# Editing a nanobody against a molybdenum cofactor cytidylyltransferase

How does a binder grip a surface where greasy side chains lie among charged ones? Covering leucine and methionine is favorable, but covering aspartate or lysine strips away water that new polar partners must replace. That is the problem at this helix-and-loop site on a molybdenum cofactor cytidylyltransferase from Bacillota.

Target: MEVEGIVLAAGLSTRTGDNYKMSLDIDGKSIIERCIEGMYDVCSKIIVVGGHRIEEIHSILSRYNKVKVVYNENYRDGMFSSVKEGVRHITKERFFFTPGDYPIINKNTYNAILKIDSDIVIPRFNERKGHPILIKSYLIEDLLNNCNYTSLRDFVRSKYAIIIDVNDSGVLKDVDTMEDYDSVMKIVLDNKENMIKKLQITI

Starting nanobody: QVQLQESGGGLVQAGGSLRLSCKASGITSSILYATWYRQAPGKERELVALISILGSIITVDSVKGRFTISRDNVQNTVYLEMNNLKPEDTAVYYCNAGFVGIRGSYWGQGTQVTVSS

In silico complex, binder last:
């Protein structure tokens, strides 16, 4: 049951000021490293689609032997162009998709999604759909060749999908602003303290 | 290259106070976050407190109300005010910080705090 992953890292990162958000550190690991590590153990290969700052992405991810960084020369055309570039590199029967700015998706969420047999599987937390999305690879030809899609959302809406509820707020937690960064940092460190509390006190 | 230097440790009687400092040098960018950790002999290094660039603070329960983290962005210095010290606070205290526009984080060499009964 091998699955591959697609992670998008081609955006311009304009809402975090002068900071490239994929390289921002949270407790010793960058945003993009945390995103990769969420799916690392379940995926046989992870395709990271870079664009604007591809050299920095290569440098950060060089230690991950399952990661293949690919360049989307059309990254200025928007996120959907990066999705299309990523799926060209898929070789397994299913793949995960997530933007690279989701650093706290739980590993258990990936495992829960993998158990569902559907063309598309989408996680939900607190009535909101999130990431990662699991997609069957036979749909790639339609995604690439159907000129009526203008976004991944258009493609997903045209297909049957199973929505599963997960106990993981990380499926909704992207880092787009420095306020988002602070919120995610707090969650990461609160999770470490809560593990200590569980050894002493059960709530 | 970035260097963190802790100071302010030492020997203090139980109930006493210390102020630790962590000064960053070799850097022109702002502190993205700073963290104090401590490590007692034979134990794992543990989080004590964190302050972020937006001023969000995390303090572990064992030191809440006794320890306060703060920073001075002009001097690129982070502080840990430690009050009502207890013998179980005895440890080497380490500063860790990340910086805007710089990958990864940096560690100081540590400063010893010893609280006698």

All structures and binding effects here come from calculation, with none measured in a laboratory. Numbering runs sequentially along each chain, without an antibody scheme. Each mutant is compared with the parent sequence, meaning the best design so far.

## V to F at position 100

The binder's V100, in CDR3, only grazes target N19. What happens with an aromatic ring here?

Prediction: A large loss, with no reliable binding pose. So faint a contact does not explain it; perhaps valine helps shape the loop.

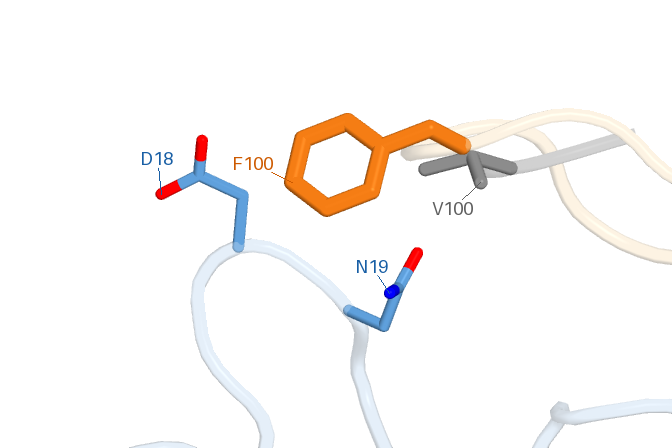
V to F at position 100 near target D18 and N19, with the old side chain gray, the new one orange and target residues blue. These views use one predicted model apiece and draw its polar contacts as dashes; only those that persist from model to model count as bonds in the text.

## L to V at position 50

In CDR2, L50 rests against target M185 and L189. How does a shorter side chain fare?

Prediction: The edit is neutral, and the parent sequence stays. Valine keeps both contacts, apparently supplying enough nonpolar surface, and binder Y37 gains a hydrogen bond to target K192.

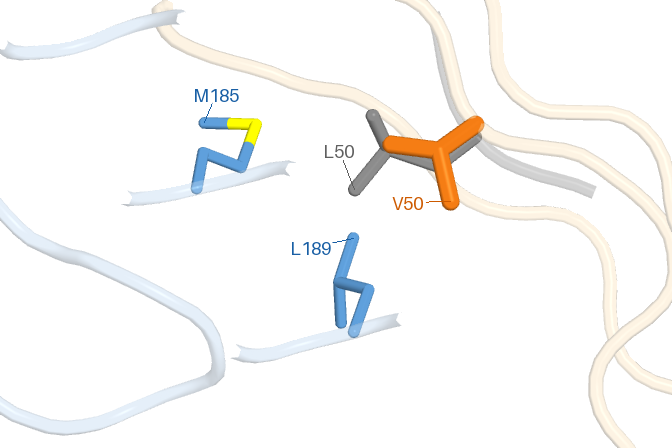
L to V at position 50, with target M185 and L189.

## L to I at position 32

L32 of CDR1 lies against target L24 and Y181. Does it matter where the side chain branches?

Prediction: The mutant badly underperforms in silico and cannot be placed with confidence. The two residues are isomers, so shape is the likely cause.

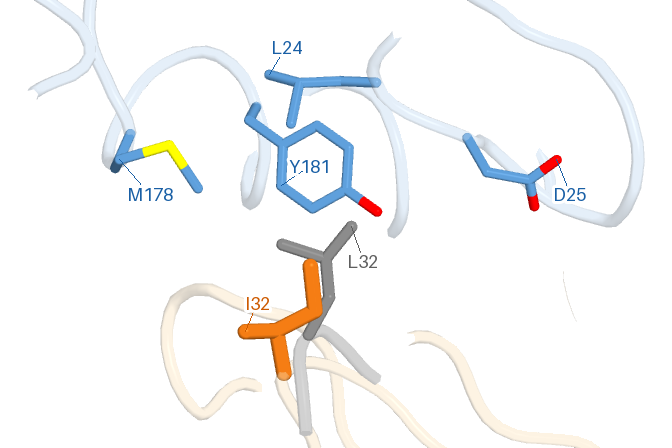
L to I at position 32, laid onto the parent's pose, with target L24, D25, M178 and Y181.

## S to N at position 105

S105, in CDR3, brushes target D25 and G28. What does an amide do here?

Prediction: A gain, and this mutant becomes the parent sequence. Asparagine settles against G28, suggesting that its extra reach closes a small gap.

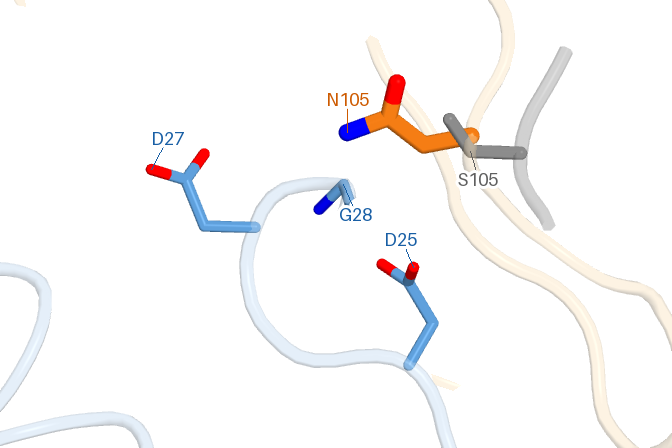
S to N at position 105, with target D25, D27 and G28.

## V to N at position 100

How does the binder respond when V100, marginally in contact with target N19, turns polar?

Prediction: Computed affinity is far lower, and the pose is uncertain. Both a larger residue and a polar one fare poorly, hinting at a structural role for valine that its contacts do not reveal.

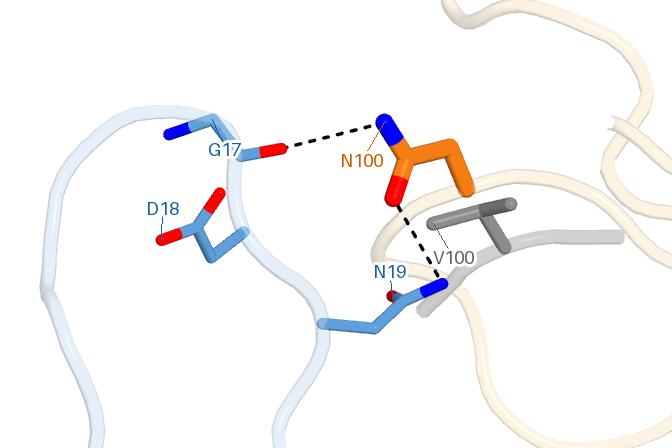
V to N at position 100, with target G17, D18 and N19.

## Y to H at position 33

Y33 of CDR1 packs against target D25 and M185, and hydrogen-bonds to D25 and the backbone of D27 and G28. What follows from a smaller polar ring?

Prediction: The edit is strongly deleterious, leaving no dependable pose. Histidine probably lacks the reach to join the target's loop and helix as tyrosine does.

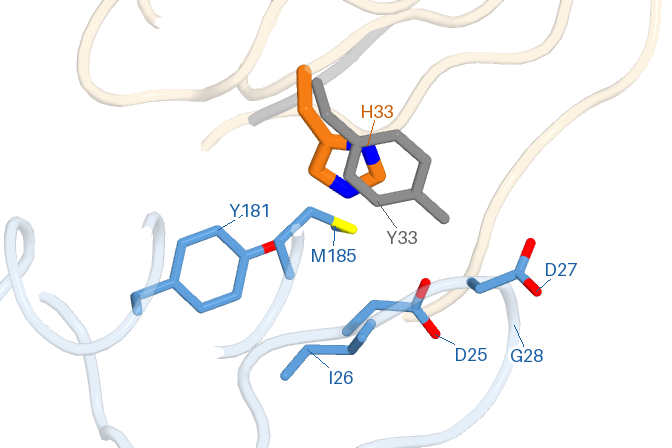
Y to H at position 33, laid onto the parent's pose, with target D25, I26, D27, G28, Y181 and M185.

## L to R at position 50

L50 covers target M185 and L189, with acidic D27 nearby. How is a positive charge received?

Prediction: The mutant is far inferior by the score, with no convincing pose. This patch accepts leucine or valine, so burying a long, charged side chain is the likely cost.

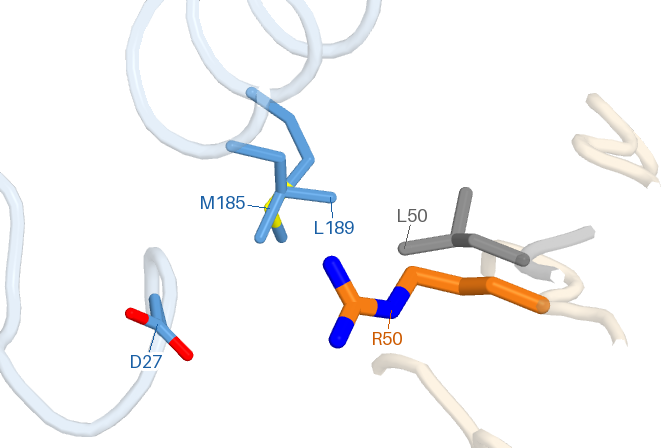
L to R at position 50, with target D27, M185 and L189.

## L to I at position 32, with N105 present

In the current parent sequence, L32 touches target L24, D25 and Y181. What does isoleucine do in this background?

Prediction: Again a large loss and no trustworthy pose. The repetition supports a need for leucine's particular shape.

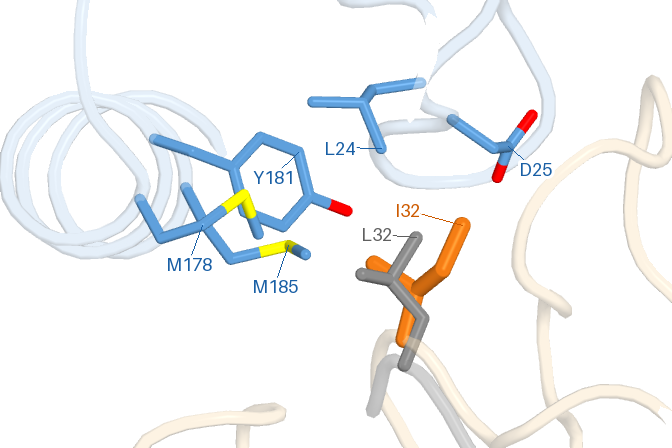
L to I at position 32, with target L24, D25, M178, Y181 and M185.

## S to T at position 52

S52 of CDR2 hydrogen-bonds to target D182. What difference does one methyl group make?

Prediction: The edit is beneficial and is carried forward. Threonine keeps the bond and also packs against D182, plausibly tightening the fit. Other changes may contribute: binder Y37 hydrogen-bonds to target K192, binder S56 meets target K186, and binder D61 forms a salt bridge with target K197. The binder's G104 loses a backbone hydrogen bond to target D25.

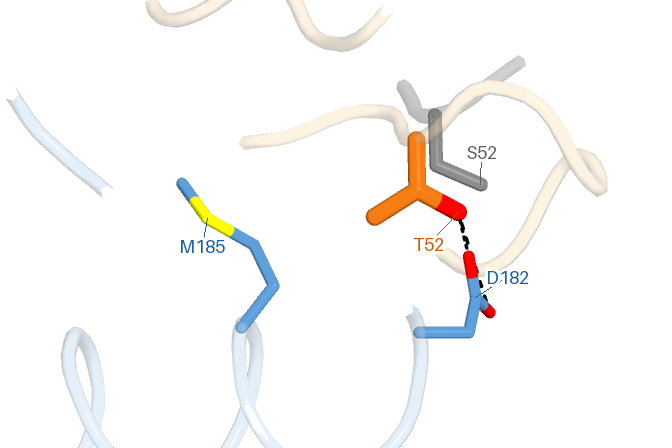
S to T at position 52, with target D182 and M185.

## L to R at position 54

L54, in CDR2, lies across target M178, E179 and D182. With two acids at hand, how does arginine fare?

Prediction: It underperforms severely in silico, and no firm pose emerges. Nearby acids do not guarantee a salt bridge, and nonpolar contact with M178 may matter more.

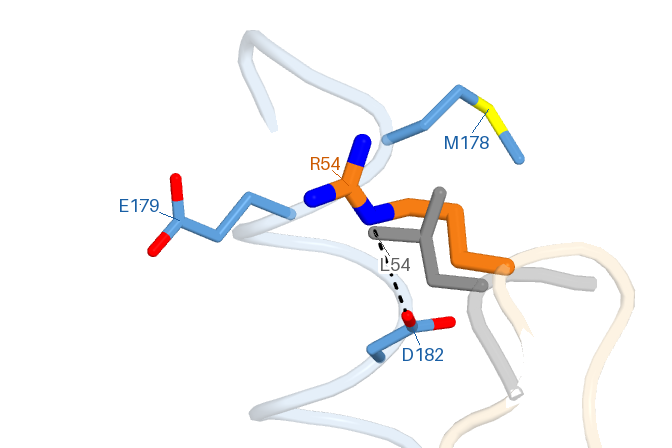
L to R at position 54, with target M178, E179 and D182.

## T to W at position 35

T35 of CDR1 makes only glancing contact with target L189. What comes of a much larger side chain?

Prediction: Modelled affinity is much lower, with the pose unresolved. Tryptophan probably needs more room than this position offers.

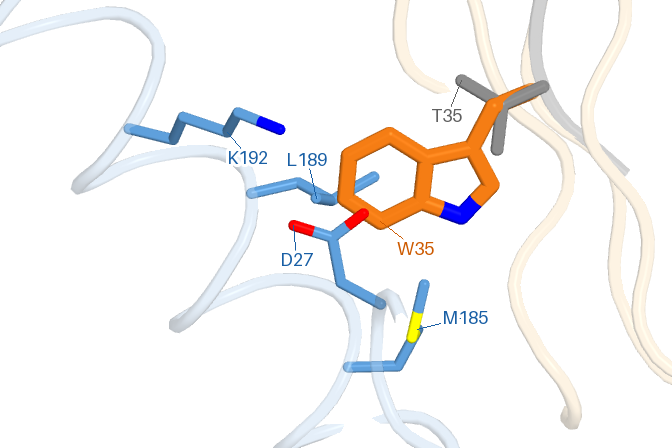
T to W at position 35, laid onto the parent's pose, with target D27, M185, L189 and K192.

## G to R at position 104

G104, in CDR3, sits at the fringe of target D25. What is the effect of adding the opposite charge?

Prediction: A loss, so glycine stays. Arginine still only skims D25 and forms no salt bridge, while the loop may miss glycine's backbone freedom.

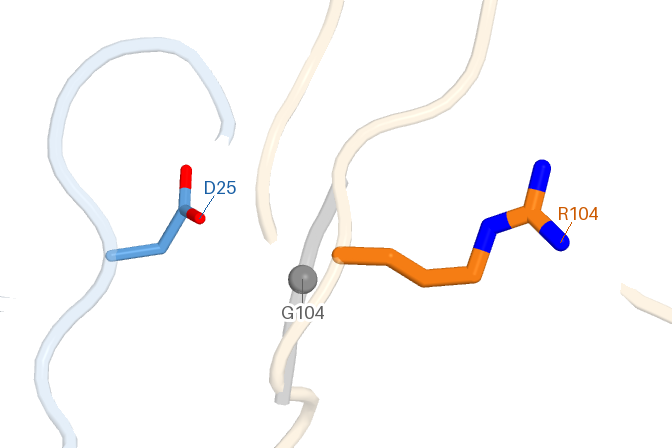
G to R at position 104, with target D25.

## S to E at position 56

S56 of CDR2 hydrogen-bonds to target D182 and touches K186. How does an acid behave between them?

Prediction: The mutant is inferior by the score. Glutamate forms a salt bridge with K186, but lies against D182 without the hydrogen bond, where like charges probably repel. The bridge from binder D61 to target K197 also disappears.

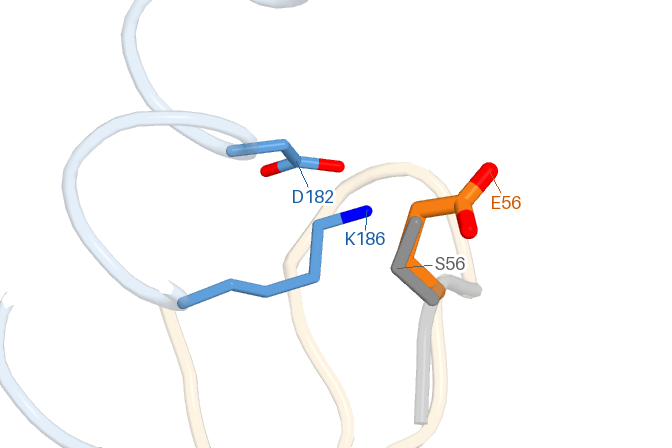
S to E at position 56, with target D182 and K186.

## I to M at position 58

I58, in CDR2, leans on target K186. What changes with a longer, unbranched side chain?

Prediction: The mutant outperforms the parent sequence in silico and replaces it. Methionine touches K186, L189 and D190, and this wider coverage of the helix seems to outweigh losing the hydrogen bond from binder Y37 to target K192.

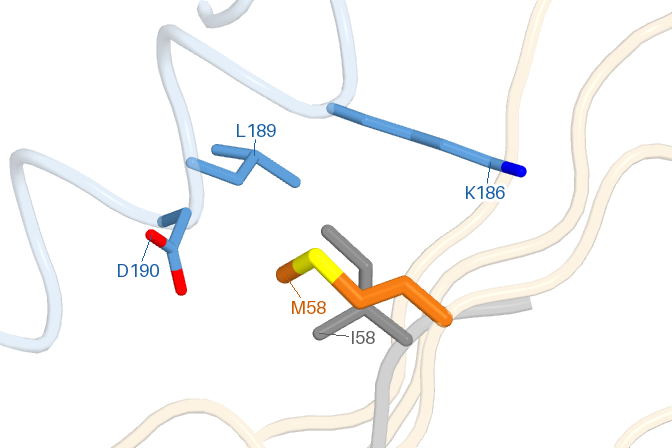
I to M at position 58, with target K186, L189 and D190.

## T to H at position 52

T52 both hydrogen-bonds to target D182 and presses against it. How does a different hydrogen-bond donor compare?

Prediction: Histidine is highly deleterious, yielding no credible pose. Serine and threonine both fit, so the ring is probably too bulky or its donor misplaced.

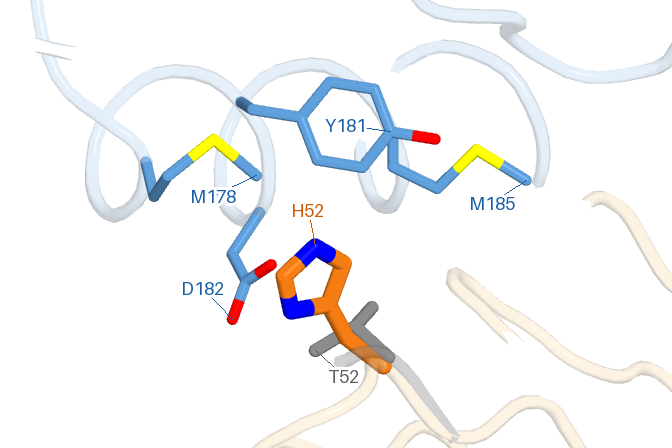
T to H at position 52, laid onto the parent's pose, with target M178, Y181, D182 and M185.

## L to M at position 54

L54 contacts target M178, E179 and D182. What does another nonpolar residue do here?

Prediction: Computed affinity is about the same, and leucine is retained. Methionine gives up E179 but keeps M178 and D182, which, given the arginine result, suggests that nonpolar character matters more than exact shape.

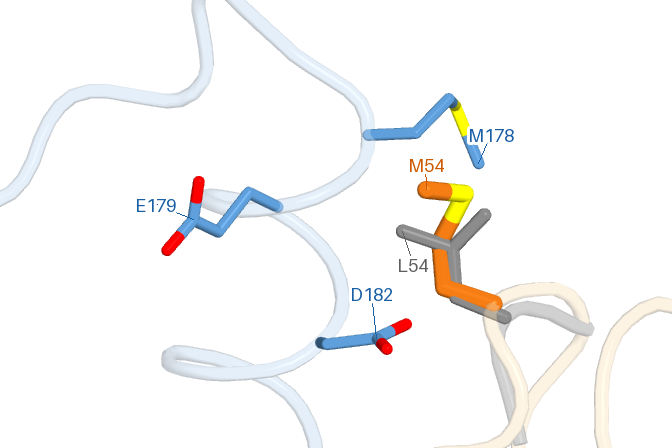
L to M at position 54, with target M178, E179 and D182.

## What this target wants

The best design carries S to N at position 105, S to T at position 52 and I to M at position 58. It is far superior to the start by the score, with a confidently modelled interface.

Final nanobody: QVQLQESGGGLVQAGGSLRLSCKASGITSSILYATWYRQAPGKERELVALITILGSIMTVDSVKGRFTISRDNVQNTVYLEMNNLKPEDTAVYYCNAGFVGIRGNYWGQGTQVTVSS

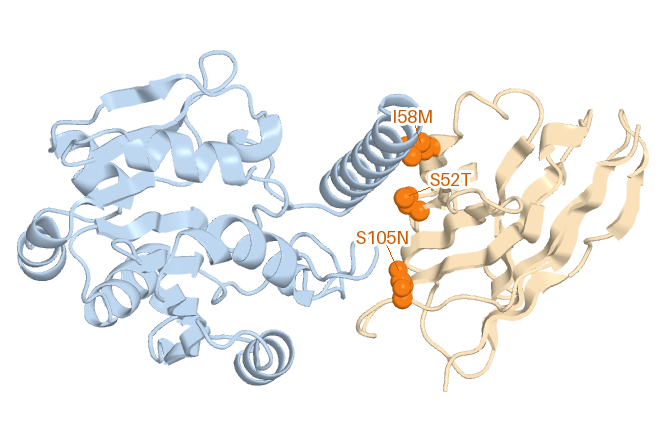
The final complex, with the target pale blue, the binder pale orange and side chains that differ from the start as orange spheres.

At the target's loop, the predictions favor binder L32 against target L24 and Y181, and binder Y33 linking the D25 region to M185. Along the helix, they favor nonpolar binder residues: leucine or valine at 50, leucine or methionine at 54, and methionine at 58. Target D182 prefers small hydroxyl-bearing neighbors, threonine at binder position 52 and serine at 56.

In CDR3, the predictions favor keeping V100 and G104, with asparagine at 105. They argue against bulky rings at 35, 52 and 100, and against added charges at 50, 54, 56 and 104, even where an opposite charge lies close by.